A helical surface that mixes hydrophobic side chains with charged ones poses a double problem: a binder has to cover the nonpolar groups closely while leaving each nearby charge either a partner or access to water. The site considered here, on a bacterial STAS domain-containing protein, was a surface of this kind, and the binder was a nanobody (VHH). All structures and binding effects below are model predictions, and experiments might show something different.

Target sequence: MIHVKERVLNGGTIAVMVDGVLDEAGVMVLKDVFGQHLPEKRKVLLDLEGVVHVTREGIGFLYEIREAVNITNLPEFVKLETRARKI

Starting nanobody sequence: QVQLQESGGGLVQAGGSLRLSCAASGSIGDDAVMGWYRQAPGKQREFVAISKGRLLLDAGSVKGRFTISRDNAKNTVYLQMNSLEPEDTAVYYCNVGVGTQRYWGQGTQVTVSA

In silico complex, binder last:
């Protein structure tokens, strides 16, 4: 289960903070969040500090958005699984 | 200044397909966000799909039935809508973000009958 929280930072950047498991359902939630913010010419920061697990679908999604969304606090267990994919 | 020309809406039976097109005039750059939104009567406008660079992103609500594509040489974005359901009935709006400006099309009606 995923919980998503949004905050506006200085300069208008939208911080999207995620807790829980980034799976297929979580990807669908994030798609809707990013679909609302990316066209508004806002920088989007995806903060994964609260993520405890990422499924294969979640990893694939992170790879797809890596050039459009600034990903931060990527957990070490995800880094180990994605070394060849450069997230 | 960017002007948008939408086409492809109409009436279709459930299970059918439609392809929406939106051509943008002027230079919009490869980093422009082009996309589709829809608004059904009595509901708020919702995200359908966007294209930004190599990213193609579709809403969960369309259940993978819609495919966005983009032809940068023609400054045109397309929405291929398959397996249409009556719940897809809405006015579909093209949107383009260029620099600090966002441009909206006039909307095209898509009506899906049982």
């Amino acid at each position: 289960m995923i919980h998503v929280k949004e905050r506006v930072l200085n300069g208008g950047t939208i911080a999207v903070m995620v807790d829980g498991v980034l799976d297929e359902a979580g990807v669908m939630v994030l798609k809707d969040v990013f679909g609302q913010h990316l066209p508004e010419k806002r920088k989007v920061l995806l903060d994964l500090e609260g993520v405890v697990h990422v499924t294969r679908e979640g990893i694939g999604f992170l790879y797809e958005i890596r050039e459009a969304v600034n990903i931060t606090n990527l957990p070490e267990f995800v880094k180990l699984e994605t070394r060849a994919r450069k997230i | 200044q960017v002007q948008l020309q939408e086409s492809g809406g109409g009436l279709v039976q459930a299970g059918g397909s439609l392809r929406l097109s939106c051509a943008a005039s002027g230079s919009i750059g490869d980093d422009a966000v082009m996309g589709w939104y829809r608004q059904a009567p009595g509901k708020q406008r919702e995200f359908v799909a966007i294209s930004k660079g190599r990213l193609l992103l579709d809403a969960g609500s369309v259940k993978g039935r819609f495919t966005i594509s983009r032809d940068n040489a023609k400054n045109t974005v397309y929405l291929q809508m398959n397996s249409l359901e009556p719940e897809d009935t809405a006015v579909y709006y093209c949107n383009v973000g260029v620099g600090t400006q966002r441009y909206w099309g006039q909307g095209t009606q898509v009506t899906v009958s049982a």

Residues are numbered sequentially along each chain, rather than by an antibody scheme. In the starting model, the nanobody's CDR2 lay across the target helices, with I50 against target L38 and P39, L55 against target E64 and I65, and L57 against target K31, F34 and F61. Binder R54 and D58 formed salt bridges with target E67 and K31, respectively. V33 in CDR1 and R102 in CDR3 both met target P39, and framework residue Y37 made a hydrogen bond to the backbone of target G35. Each trial was compared with the parent sequence, meaning the best design up to that point.

Trial 1 made the edit G99R in CDR3, and predicted binding was reduced. The glycine had only grazed target K41, and with arginine the nanobody could not be placed reliably on the target. A positive charge near that lysine may have been unfavorable, or the loop may have needed glycine's flexibility.

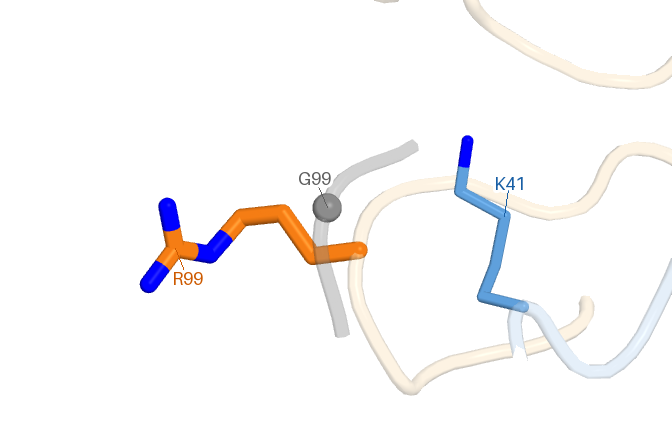
G99R is shown with target K41, with the old side chain in gray, the new one in orange and target residues in blue. These views use one predicted model apiece and draw its polar contacts as dashes; only those that persist from model to model count as bonds in the text.

In trial 2, the CDR2 edit I50L came out ahead in the prediction. Leucine kept isoleucine's contacts with target L38 and P39 and also reached G35, although binder F47 lost contact with target D32. Leucine branches one carbon farther from the backbone, which may have let it settle into the space that a glycine leaves on a helix surface. I50L became part of the parent sequence.

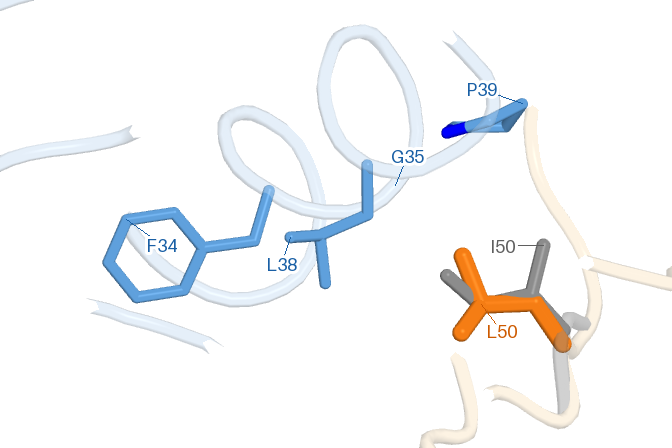
I50L is shown with target F34, G35, L38 and P39.

Trial 3, R102Y in CDR3, was predicted to impair binding severely. In the parent sequence, arginine rested against target P39. Tyrosine touched both P39 and E40 and made hydrogen bonds to the target backbone at P39, E40 and K41. These contacts did not explain the loss, a reminder that a better-connected residue need not make a better design.

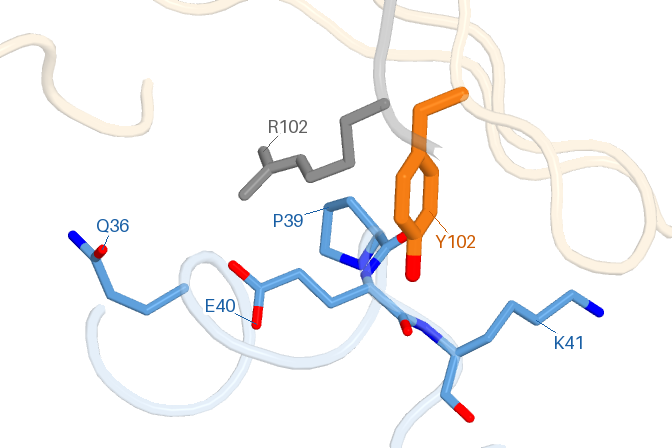
R102Y is shown with target Q36, P39, E40 and K41.

The CDR2 edit A59D, in trial 4, was expected to reduce affinity greatly. Alanine had sat at the fringe of target K31 and D32, and the aspartate variant had no dependable binding geometry. Although aspartate can pair with lysine, repulsion from target D32 or simple crowding may have mattered more.

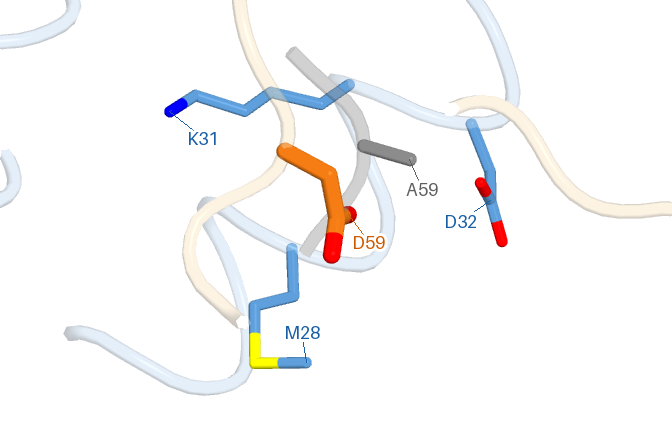
A59D is shown with target M28, K31 and D32.

Trial 5 combined D58S and A59L in CDR2 and came out far behind in the prediction. Serine removed the charge that had paired with target K31, while leucine added bulk where alanine had only brushed target K31 and D32. The resulting complex was too uncertain to interpret, and either edit, or both, could have been responsible.

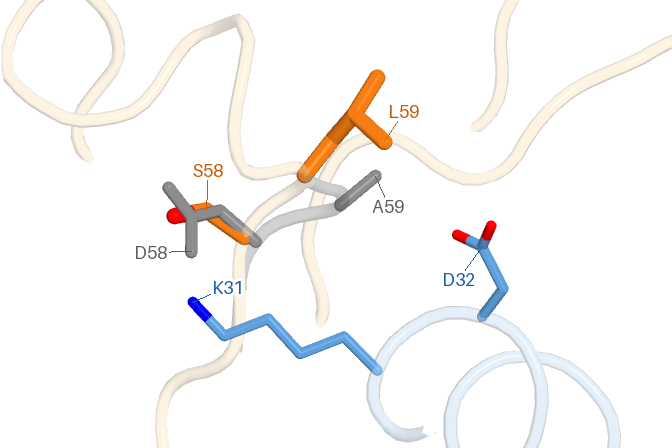
D58S and A59L are shown with target K31 and D32.

With K52Y in CDR2, trial 6 improved predicted binding. Lysine had made only glancing contact with target L38 and A68, whereas tyrosine lay against both and against target K41. In addition, binder D31 in CDR1 gained a salt bridge with K41. The ring probably covered the nonpolar patch better, and removing a positive charge may have made it easier for the target lysine to approach. K52Y was carried forward with I50L.

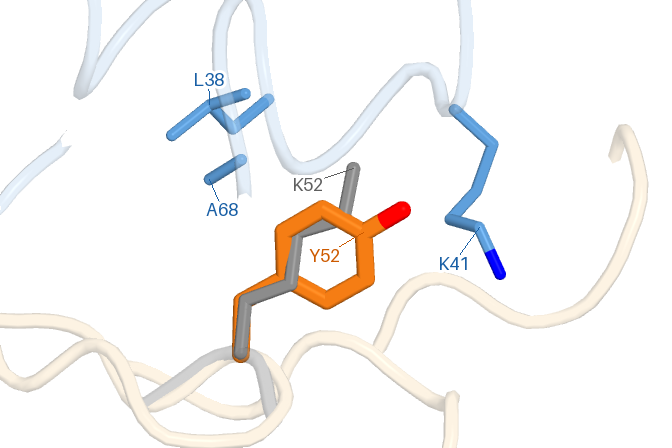
K52Y is shown with target L38, K41 and A68.

Trial 7 introduced G97P in CDR3, which was predicted to impair binding. Proline pressed against target P39 and K41, which glycine had hardly reached, and binder G60 gained a backbone hydrogen bond to target D32. However, binder D31 lost its salt bridge and backbone hydrogen bond to K41, and binder V33 lost contact with target L38. The gains apparently did not repay the disturbance to CDR1.

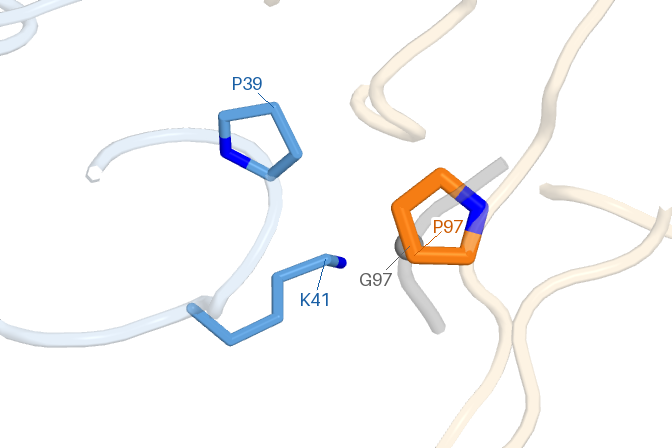
G97P is shown with target P39 and K41.

V98A, the CDR3 edit in trial 8, was expected to enhance affinity. Valine had made no consistent contact with the target, alanine only skimmed target K41, and binder Y52 lost its contact with that lysine. The contacts offered no clear explanation, though a smaller side chain might have helped the loop settle. The parent sequence now carried I50L, K52Y and V98A.

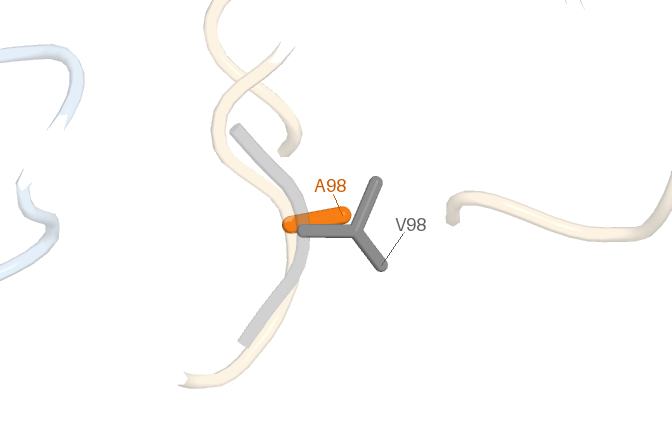
V98A is shown with no target residue close enough to be drawn.

In trial 9, L55M in CDR2 sharply reduced predicted binding. Leucine had fitted against target E64, I65 and A68, and methionine kept I65 and A68 but lost E64. Both side chains are hydrophobic, but methionine is unbranched and more flexible, so the result suggested that this spot on the helix selected for shape as well as nonpolar character.

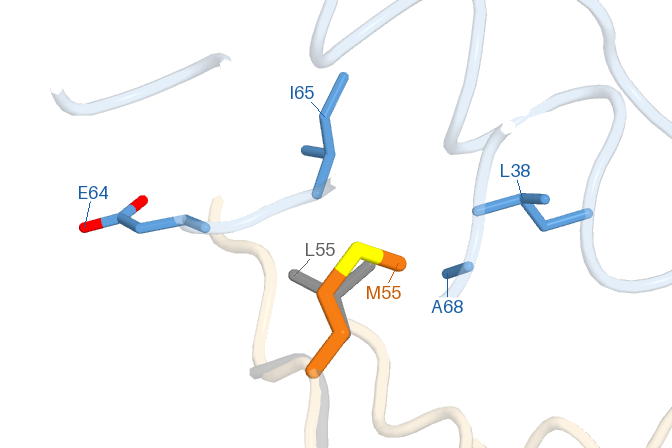
L55M is shown with target L38, E64, I65 and A68.

Trial 10 tested V33Q in CDR1, and the design fell far behind in the prediction. Valine had nestled against target L38 and P39, while the glutamine variant could not be positioned with confidence. A longer side chain ending in an amide was probably a poor match for these nonpolar side chains, which cannot replace the hydrogen bonds that an amide makes with water.

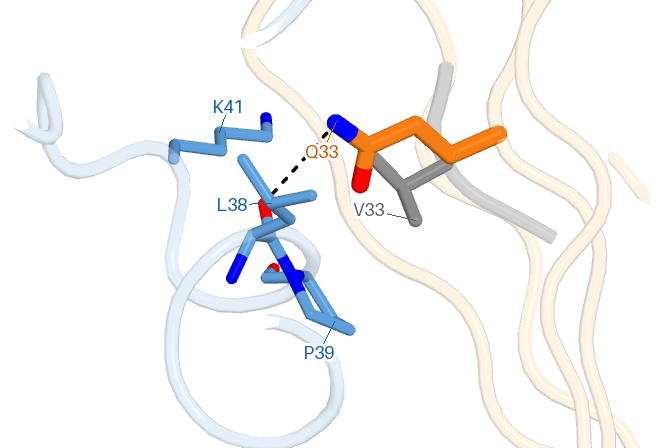
V33Q is shown with target L38, P39 and K41.

The CDR2 edit Y52R, in trial 11, was predicted to impair binding strongly. Tyrosine's close contact with target L38 and A68 dwindled to a light touch with arginine. The losses also spread: binder D31 no longer paired with target K41, binder V33 left target L38, and binder L55 left target A68. Arginine thus resembled the original lysine, supporting the inference that an uncharged ring suited this position better than a long, positive side chain.

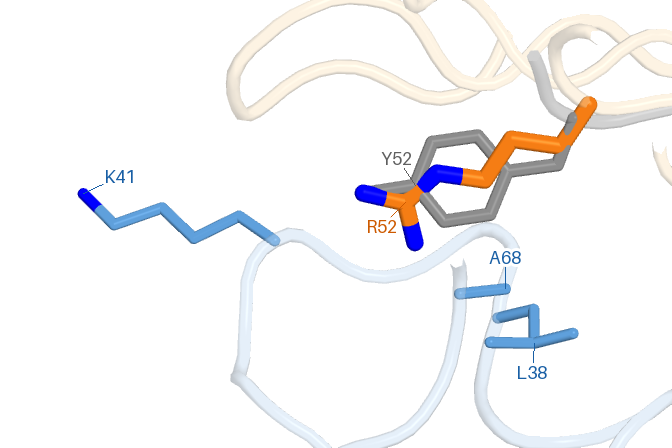
Y52R is shown with target L38, K41 and A68.

Trial 12 made the edit L55Y in CDR2, and predicted binding was greatly reduced. Leucine's fit against target E64, I65 and A68 gave way to an ill-defined complex. The rigid ring and its polar hydroxyl may have been hard to accommodate where a compact aliphatic group had sat.

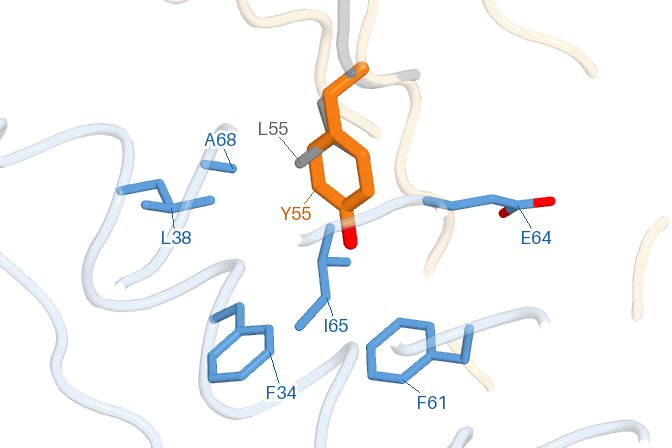
L55Y is shown with target F34, L38, F61, E64, I65 and A68.

For L57V in CDR2, tested in trial 13, the expected loss of affinity was large. Leucine had reached target K31 and the aromatic residues F34 and F61, but no trustworthy arrangement emerged with valine. Being shorter and branched next to the backbone, valine probably could not extend far enough into this hydrophobic patch.

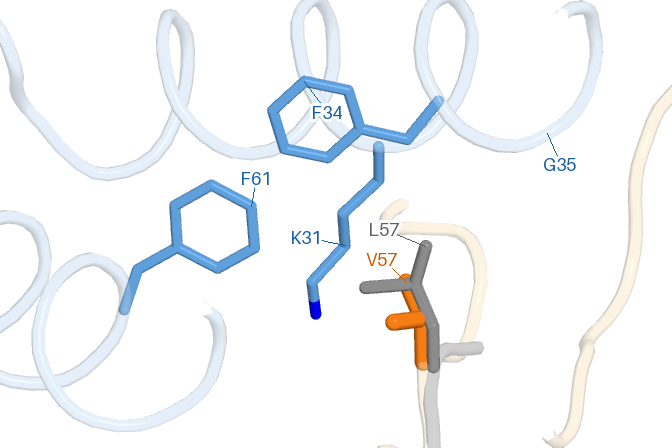
L57V is shown with target K31, F34, G35 and F61.

Trial 14, R54K in CDR2, left predicted binding essentially unchanged. Arginine had formed a salt bridge with target E67, whereas lysine kept the positive charge but made only marginal contact. That salt bridge may have contributed little, as is common for ion pairs that compete with water. The parent sequence retained R54.

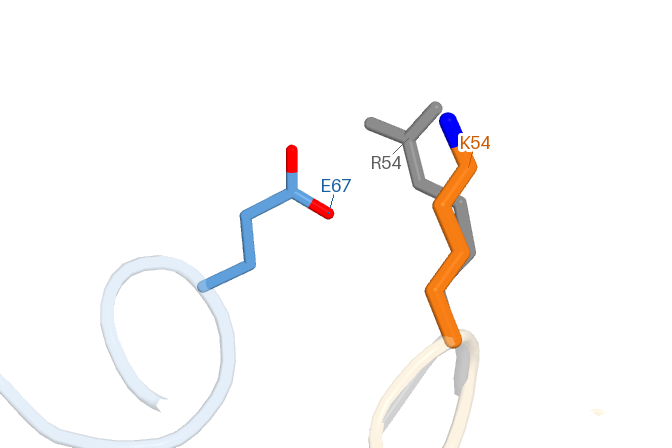
R54K is shown with target E67.

In trial 15, the CDR2 edit L57G came out far behind in the prediction. Glycine removed the whole side chain that had lain against target K31, F34 and F61, and the nanobody's placement became uncertain. As with valine, lost hydrophobic contact was a likely cause, perhaps compounded here by a looser backbone.

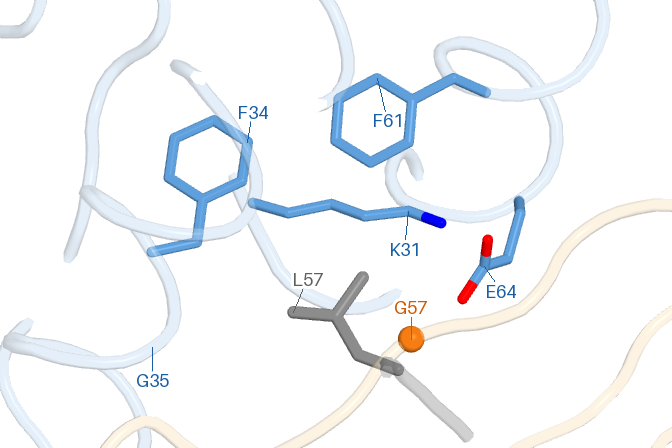
L57G is shown with target K31, F34, G35, F61 and E64.

L50Y in CDR2 was the edit for trial 16, and it was expected to reduce affinity substantially. Leucine had sat against target G35, L38 and P39, and the tyrosine variant yielded no reliable complex. A space that accepted isoleucine and favored leucine was plausibly too tight for an aromatic ring.

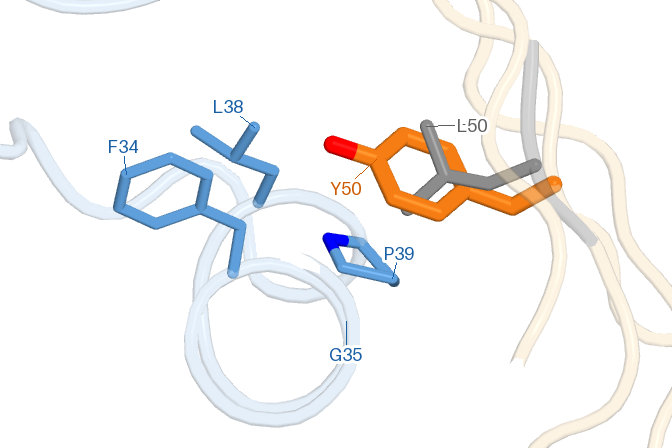
L50Y is shown with target F34, G35, L38 and P39.

Trial 17 introduced L55W in CDR2, which was predicted to impair binding severely. No well-defined geometry replaced leucine's contacts with target E64, I65 and A68. Tryptophan was probably too bulky, and together with the methionine and tyrosine results, this pointed to a preference for leucine's particular size and branching.

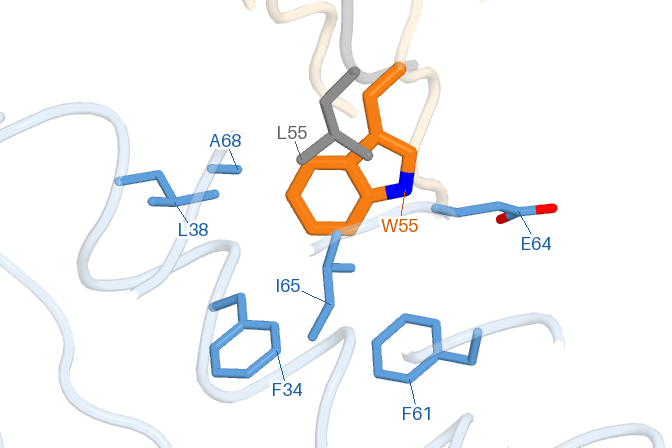
L55W is shown with target F34, L38, F61, E64, I65 and A68.

Trial 18 paired Q101G with R102Q in CDR3, and predicted binding was improved. Binder position 101 had no lasting target contact before or after. At 102, arginine had touched target P39 and E40, while glutamine kept only P39, and binder L50 also lost its contact with P39. These losses did not account for the gain. Greater loop freedom or the removal of a positive charge might have helped, but neither edit was tested alone. Both entered the parent sequence.

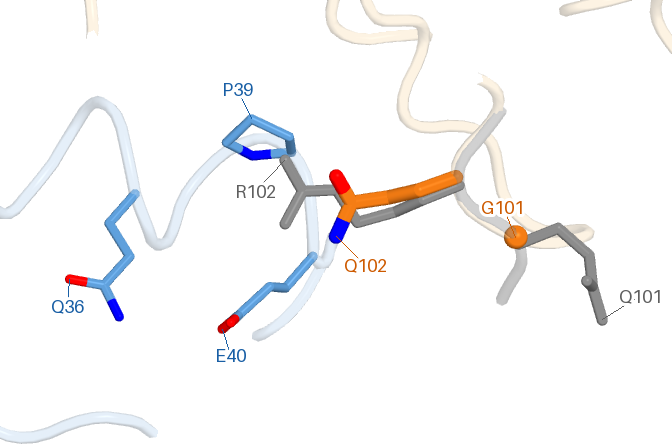
Q101G and R102Q are shown with target Q36, P39 and E40.

In trial 19, V33W in CDR1 greatly reduced predicted binding. Valine had fitted against target L38 and P39, whereas with tryptophan the binding geometry was unresolved. Since both polar glutamine and largely nonpolar tryptophan had fared poorly, limited room was a plausible shared cause.

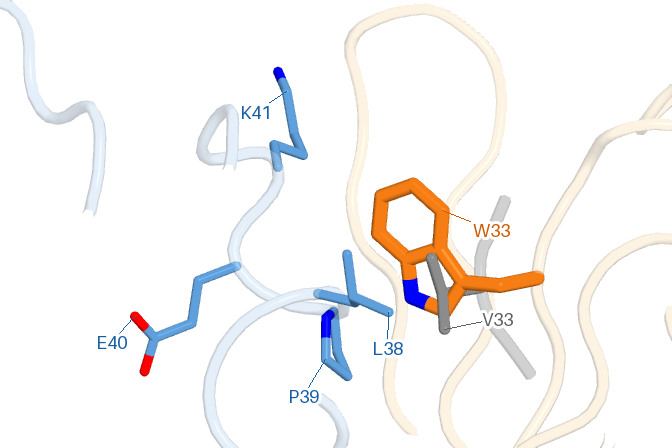
V33W is shown with target L38, P39, E40 and K41.

The best design overall was the one from trial 18, carrying I50L, K52Y, V98A, Q101G and R102Q. It came out far ahead of the starting nanobody in the prediction, and its interface was modelled with confidence.

Final nanobody sequence: QVQLQESGGGLVQAGGSLRLSCAASGSIGDDAVMGWYRQAPGKQREFVALSYGRLLLDAGSVKGRFTISRDNAKNTVYLQMNSLEPEDTAVYYCNVGAGTGQYWGQGTQVTVSA

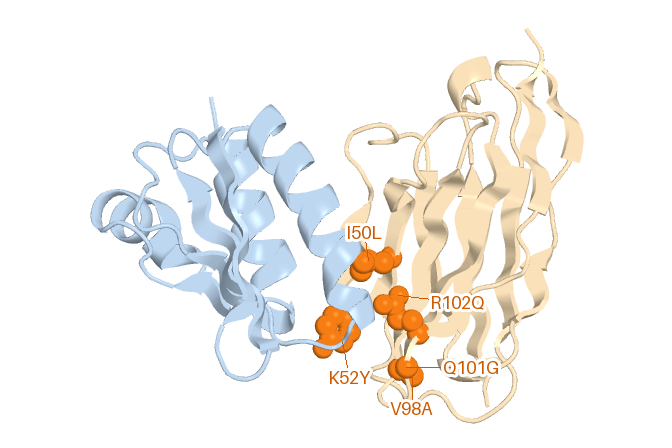
The whole final complex is shown with the target in pale blue, the binder in pale orange and the side chains that differ from the start as orange spheres.

Against this target, the predictions favored a closely fitted hydrophobic surface built mainly from CDR2. Leucine was preferred at binder position 50 against target G35 and L38, at 55 against target E64, I65 and A68, and at 57 against target K31 and F61. An aromatic tyrosine at binder position 52 covered target L38 and A68, and a compact valine at 33 met target L38 and P39, with framework F47 adding contact at target K31 and G35.

Around this core, the favored design paired binder D31 and D58 with target K41 and K31, respectively, and kept the hydrogen bond from binder Y37 to the backbone of target G35. Either arginine or lysine served at binder position 54, near target E67. CDR3 made little direct contact and did best with small residues at 97, 98 and 99, and with G101 and Q102 together. The predictions argued against enlarging binder positions 33 or 59, shortening 57, swapping the leucine at 55 for a flexible or aromatic side chain, putting tyrosine at 50 or 102 or proline at 97, and placing a positive charge at 52 or 99, near target K41.